Engineer: The site on this putative Bacteroides lipoprotein (rSAM/lipoprotein system) is almost all loops, mixing aromatic rings with polar side chains and backbone groups. How can a helical minibinder satisfy both kinds of chemistry?

The target is: MMVLLGFNGCSGEAPCMYGSPYALHTIKGKVENNSGSAIKGIQVICNAKNSWIKPDTLLSNQNGEFIFKSEHTFTEATYKLICKDIDGDTNGSYKNDSIEVEFKKSDLSNGKDWFEGEATKNVTIKLSENDK

The starting binder, 79 residues long, is: NEEDDPEDLRDLKRKMRDSMRKHLSKAFPKESGKKEGKRLGKKYLKAVKGVKDPEEGEKLYKEFVRKANAEAAKLAARQ

The two are predicted to dock like this:
């Protein structure tokens, strides 16, 4: 979500034009098995460390893909992505795993005014099948 | 004391201070508002020392964003 504009009941948008610094972090992910085949239906919990941003929960699609976007007050952030197999055996059975994705200030581009910039990181998460 | 805070909380407080510094600089860009920006910044820095968790941090941060924006709007209206 972009910057939300508020209204203070006086003249128009003047206080709303005094936003606050923010950055847009995008993580484009793909969940695969060790053979490189996409895994559908994997729960991906995205949590920003050392922040007040609430966790977000996503599911990998038919191509194993998910997209996480965060409008973040802090330009530097580390996100922990936790992958969980929640659909039983429907799309295979996989072990839980997690990774961290770090955004630094130097990763940002296209900043202007209150917008400190945006960055996209692409990640591939390999999940091991449960042994039976 | 921040020296006694867990590393995660110290890191959060650092980010809170850095972000508010940027906000106040953008909200009070003119010399006519410099004193007010400095006053709000000093109050904020003192209050940040007492933050114990991210929920308190968010509440404090948003409170001071509102205060700063309100003061900046008042100064702009006088010009």

Analyst: Every structure and outcome here is computed, and none has been confirmed by experiment. The binder meets the target through helices 1 and 3, and each step is compared with the current lead.

Engineer: Binder Y61, in helix 3, rests against target W52 and T73. Is Y61H expected to increase affinity?

Analyst: Yes, an increase is expected, and H61 is carried forward. It keeps W52 but leaves T73, while binder M16 reaches target F74 and binder N69 hydrogen-bonds to the target's G19 backbone. The smaller ring may let the helices settle closer.

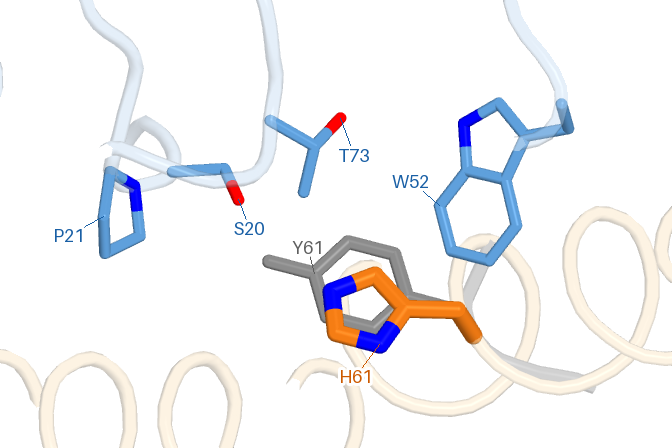
Y61H near target W52 and T73, with the old side chain gray, the new one orange and target residues blue. The close-ups each come from a single predicted structure, whose polar contacts are dashed; the text follows the consensus of the predictions, so the two can differ.

Engineer: Binder K15, in helix 1, lies against target F74. Should K15Q be considered a predicted gain-of-binding variant?

Analyst: No, predicted binding is neutral, so K15 stays. Glutamine keeps F74 and hydrogen-bonds to the target's E76 backbone, but binder D8 leaves target N50, perhaps offsetting that.

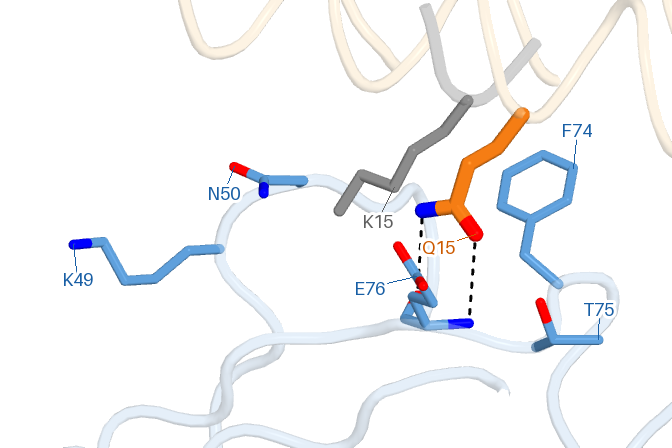
K15Q near target F74 and E76.

Engineer: Binder K26, in helix 1, touches target W114 and hydrogen-bonds to the D113 backbone. Is K26T modelled as stronger than the current lead?

Analyst: No, it is modelled as weaker. Threonine retains W114 but loses the hydrogen bond, probably for lack of reach.

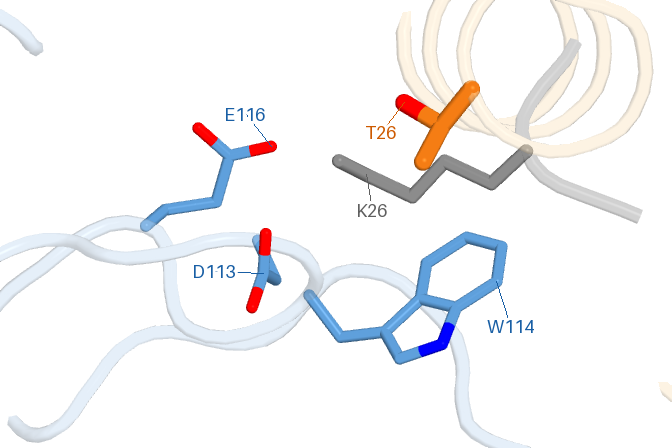
K26T near target D113 and W114.

Engineer: Back to binder K15, on target F74. In the predictions, does K15M make the binder stick better?

Analyst: No, it makes predicted binding worse. Methionine touches target N50 as well as F74, so the contacts don't explain the drop. Since glutamine is tolerated, a polar tip may matter.

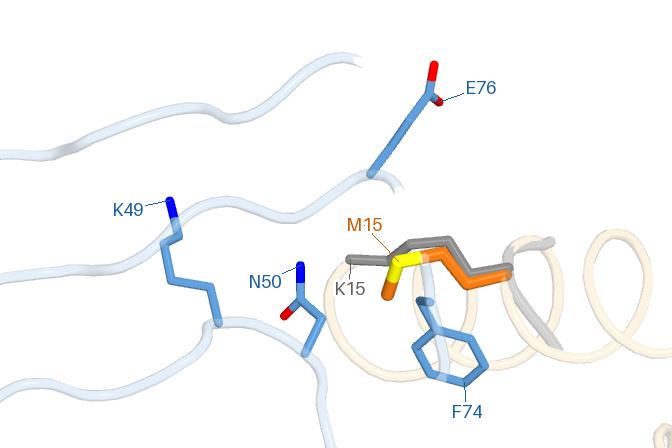
K15M near target N50 and F74.

Engineer: Binder S19, in helix 1, also touches target F74. Is S19H a weaker or stronger predicted partner?

Analyst: Stronger, the prediction suggests, and it becomes the current lead. Histidine contacts target P21, T73 and F74 and hydrogen-bonds to the P21 backbone, while binder H23 gains a bond to target S20. The ring seems to bridge loops that serine cannot span.

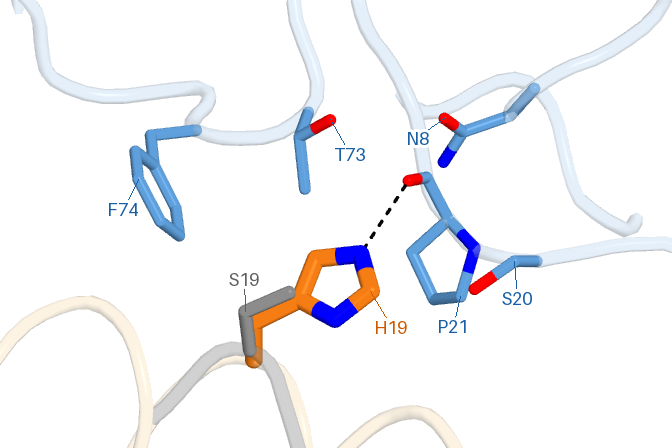
S19H among target P21, T73 and F74.

Engineer: Binder A27, in helix 1, just grazes target W114. Would A27V leave predicted binding unaffected?

Analyst: No, it would drop. Valine meets target Y18 and W114, but binder H23 loses its bond to target S20. The branched side chain may nudge its neighbor out of place.

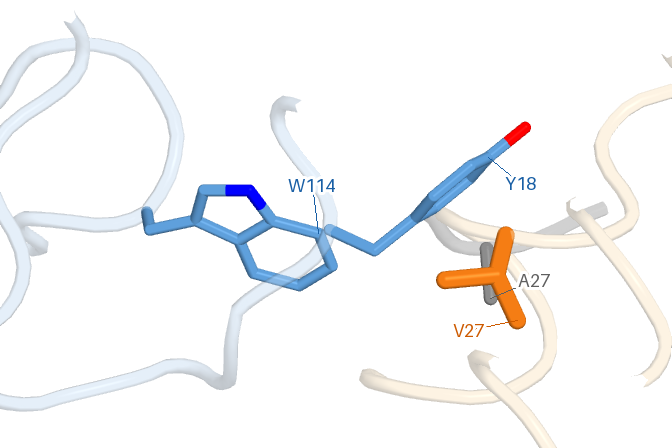
A27V near target Y18 and W114.

Engineer: In helix 1, binder D11 hydrogen-bonds to target N50, and K15 lies on target F74. Are D11Y and K15L together expected to increase affinity?

Analyst: No, a decrease is expected. Y11 touches N50 without the bond, and L15 contacts F74 and target E76. Losing lysine's polar tip could contribute, but the effects cannot be separated.

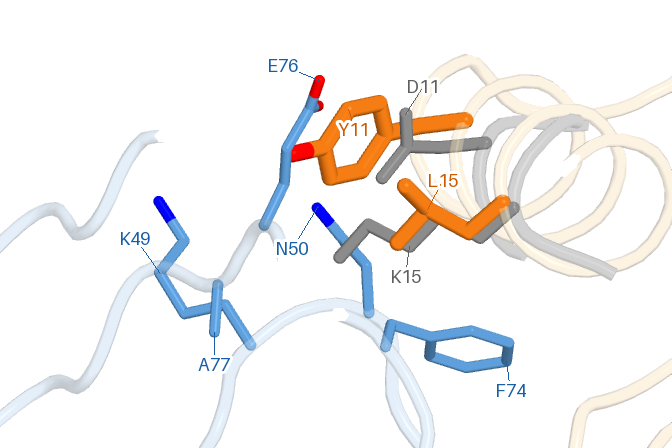
D11Y and K15L near target N50, F74 and E76.

Engineer: Binder L12, in helix 1, nestles among target N50, W52 and F74, with binder K15 also on F74. Does L12F with K15Q count as a predicted gain?

Analyst: No, it loses a great deal of predicted binding. F12 adds target S51 and Q15 bonds to the E76 backbone, but binder M16 loses its packing on W52, and D11 on N50. Crowding by phenylalanine is plausible, since K15Q alone is neutral in an earlier lead, though L12F is not isolated.

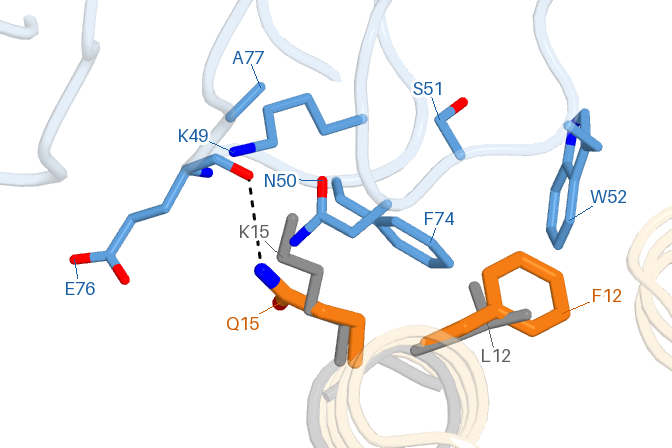
L12F and K15Q near target N50, S51, W52, F74 and E76.

Engineer: Binder M16, in helix 1, contacts target W52 and F74. Is M16S computed to bind more strongly than the current lead?

Analyst: No, far more weakly, with no reliable placement on the target. Small, polar serine presumably cannot replace methionine's hydrophobic bulk against those rings.

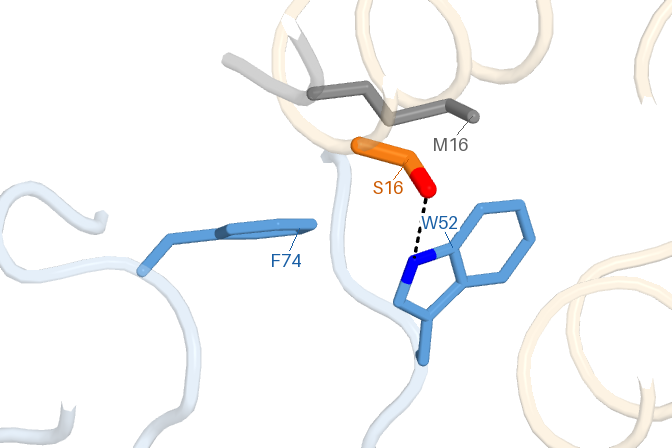
M16S near target W52 and F74.

Engineer: Binder D11 hydrogen-bonds to target N50. Binder H23, further along helix 1, bonds to target S20 and touches P21 and W114. Do D11M and H23Y improve predicted sticking?

Analyst: Yes, predicted binding improves, and both join the current lead. The two hydrogen bonds go, but the packing remains, and binder L12, K15 and K22 gain contact with target S51, N50 and P21, respectively. Broader packing may outweigh the lost bonds, though neither substitution can be credited alone.

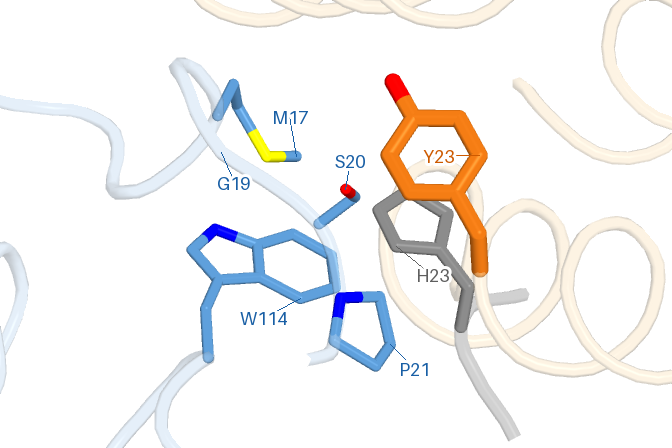
H23Y near target S20, P21 and W114.

Engineer: Binder L12 now touches target N50, S51, W52 and F74. Is L12R a weaker or stronger partner in the model?

Analyst: Much weaker, it appears, and the complex becomes uncertain. Burying a long, charged side chain among aromatic rings is probably costly.

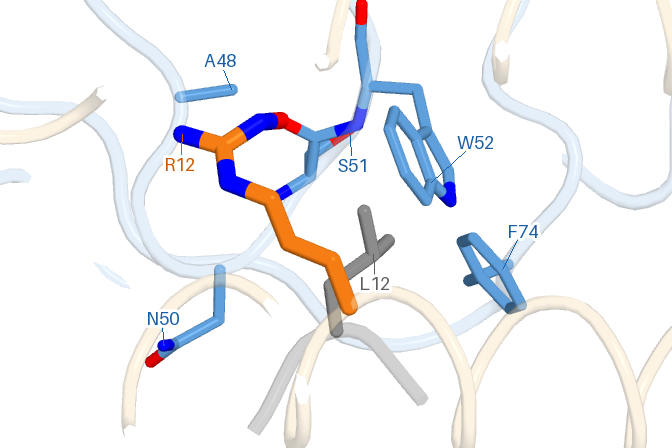
L12R near target N50, S51, W52 and F74.

Engineer: Binder H19 now bonds to the target's P21 and T73 backbones and touches F74, while binder Y23 covers target S20, P21 and W114. Would H19N with Y23H leave predicted binding unaffected?

Analyst: No, it would fall. N19 keeps F74 and the T73 bond but loses P21, as does binder K22, while H23 retains tyrosine's partners. Thinner coverage of P21 may be responsible, but either substitution could contribute.

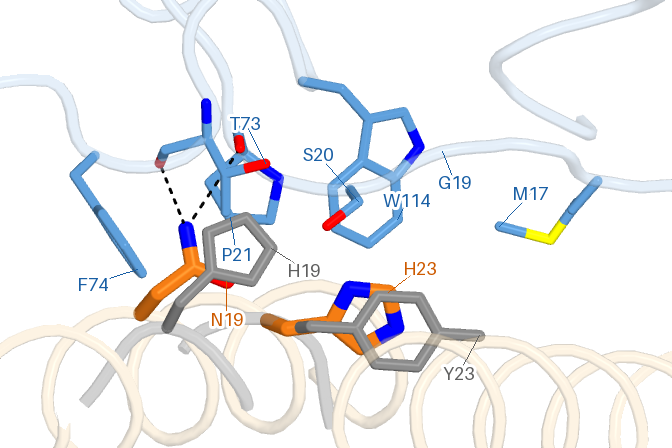
H19N and Y23H near target S20, P21, T73, F74 and W114.

Engineer: In helix 3, binder E58 lies against target W52, and binder N69 hydrogen-bonds to the target's M17 and G19 backbones. Are E58T and N69E expected to raise affinity?

Analyst: No, a large decrease is expected, without a trustworthy bound arrangement. Threonine is shorter than glutamate, and glutamate lacks asparagine's hydrogen-bond donor. Either might matter.

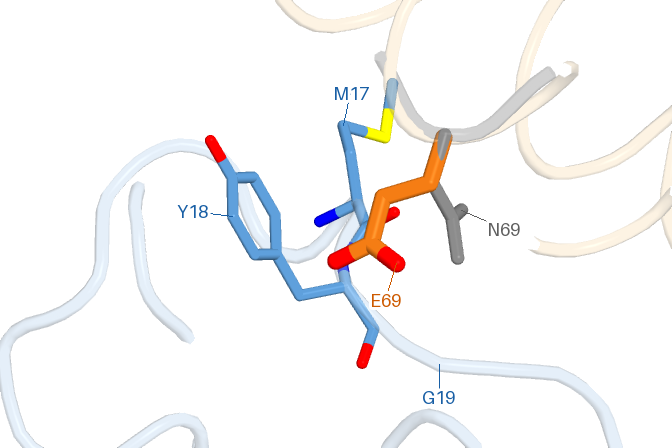
N69E near target M17, Y18 and G19, with the variant laid onto the earlier design's pose.

Engineer: Binder D8, in helix 1, only brushes target N50. Is D8L a predicted gain-of-binding variant?

Analyst: No, predicted binding falls sharply, and the docking is unresolved. So slight a contact doesn't explain this. Aspartate might help stabilize the start of the helix.

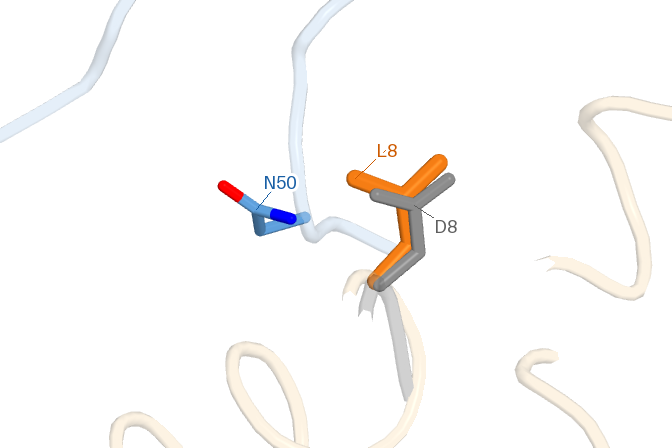
D8L near target N50, with the variant laid onto the earlier design's pose.

Engineer: Binder H19 bonds to the target's P21 and T73 backbones, and binder P54, in helix 3, touches target W52. Is H19Y with P54F modelled as stronger than the current lead?

Analyst: No, as far weaker. Y19 keeps the packing but neither bond. F54 trades W52 for target N50 and S51, both of which binder L12 loses. Lost bonds and displacement of leucine are each plausible causes.

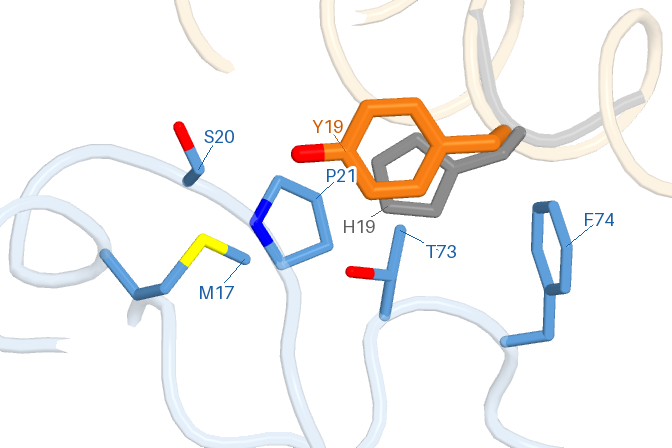
H19Y near target P21, T73 and F74.

Engineer: Take binder L12 again, against target N50, S51, W52 and F74. Does L12N make predicted binding better?

Analyst: No, much worse, and no dependable complex emerges. Asparagine is near leucine's size but polar, which suggests that hydrophobicity matters here as well as fit.

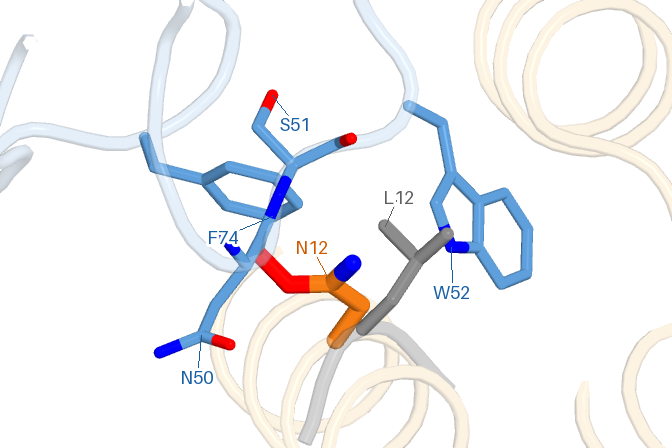
L12N near target N50, S51, W52 and F74.

Engineer: Which design comes out best overall?

Analyst: The one carrying Y61H, S19H, D11M and H23Y. Its predicted binding is far better than the start's, and its interface is confidently modelled.

Its sequence is: NEEDDPEDLRMLKRKMRDHMRKYLSKAFPKESGKKEGKRLGKKYLKAVKGVKDPEEGEKLHKEFVRKANAEAAKLAARQ

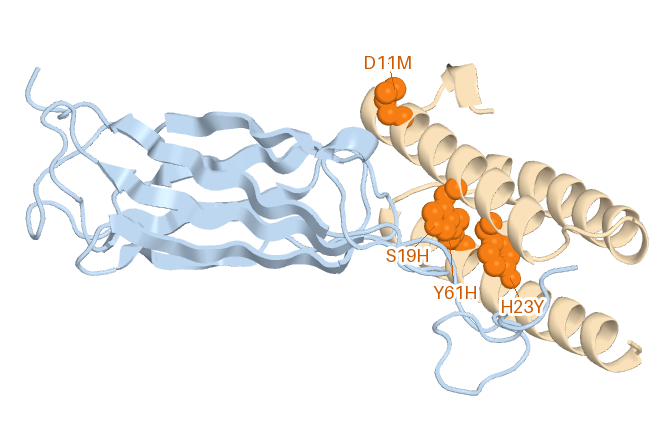
The final complex, with the target pale blue, the binder pale orange and side chains that differ from the start as orange spheres.

Engineer: So what does this target want from a binder?

Analyst: The predictions favor hydrophobic, well-fitted side chains at binder L12 and M16, against the target's W52 and F74 patch, with histidine over tyrosine at 61. They favor hydrogen bonds to the target's loop backbones: binder H19 to P21 and T73, and the long K26 to D113. Binder N69 does likewise with M17 and G19, though its contribution is not isolated. Binder M11 and Y23 are favored as a pair, packing against target N50 and the S20, P21 and W114 surface, respectively.

On the binder, the predictions argue against polar residues at 12 or 16, a purely hydrophobic residue at 15, leucine at 8, threonine at 26 and valine at 27. With less certainty, they also discourage large rings at 12 or 54 and replacing H19, E58 or N69.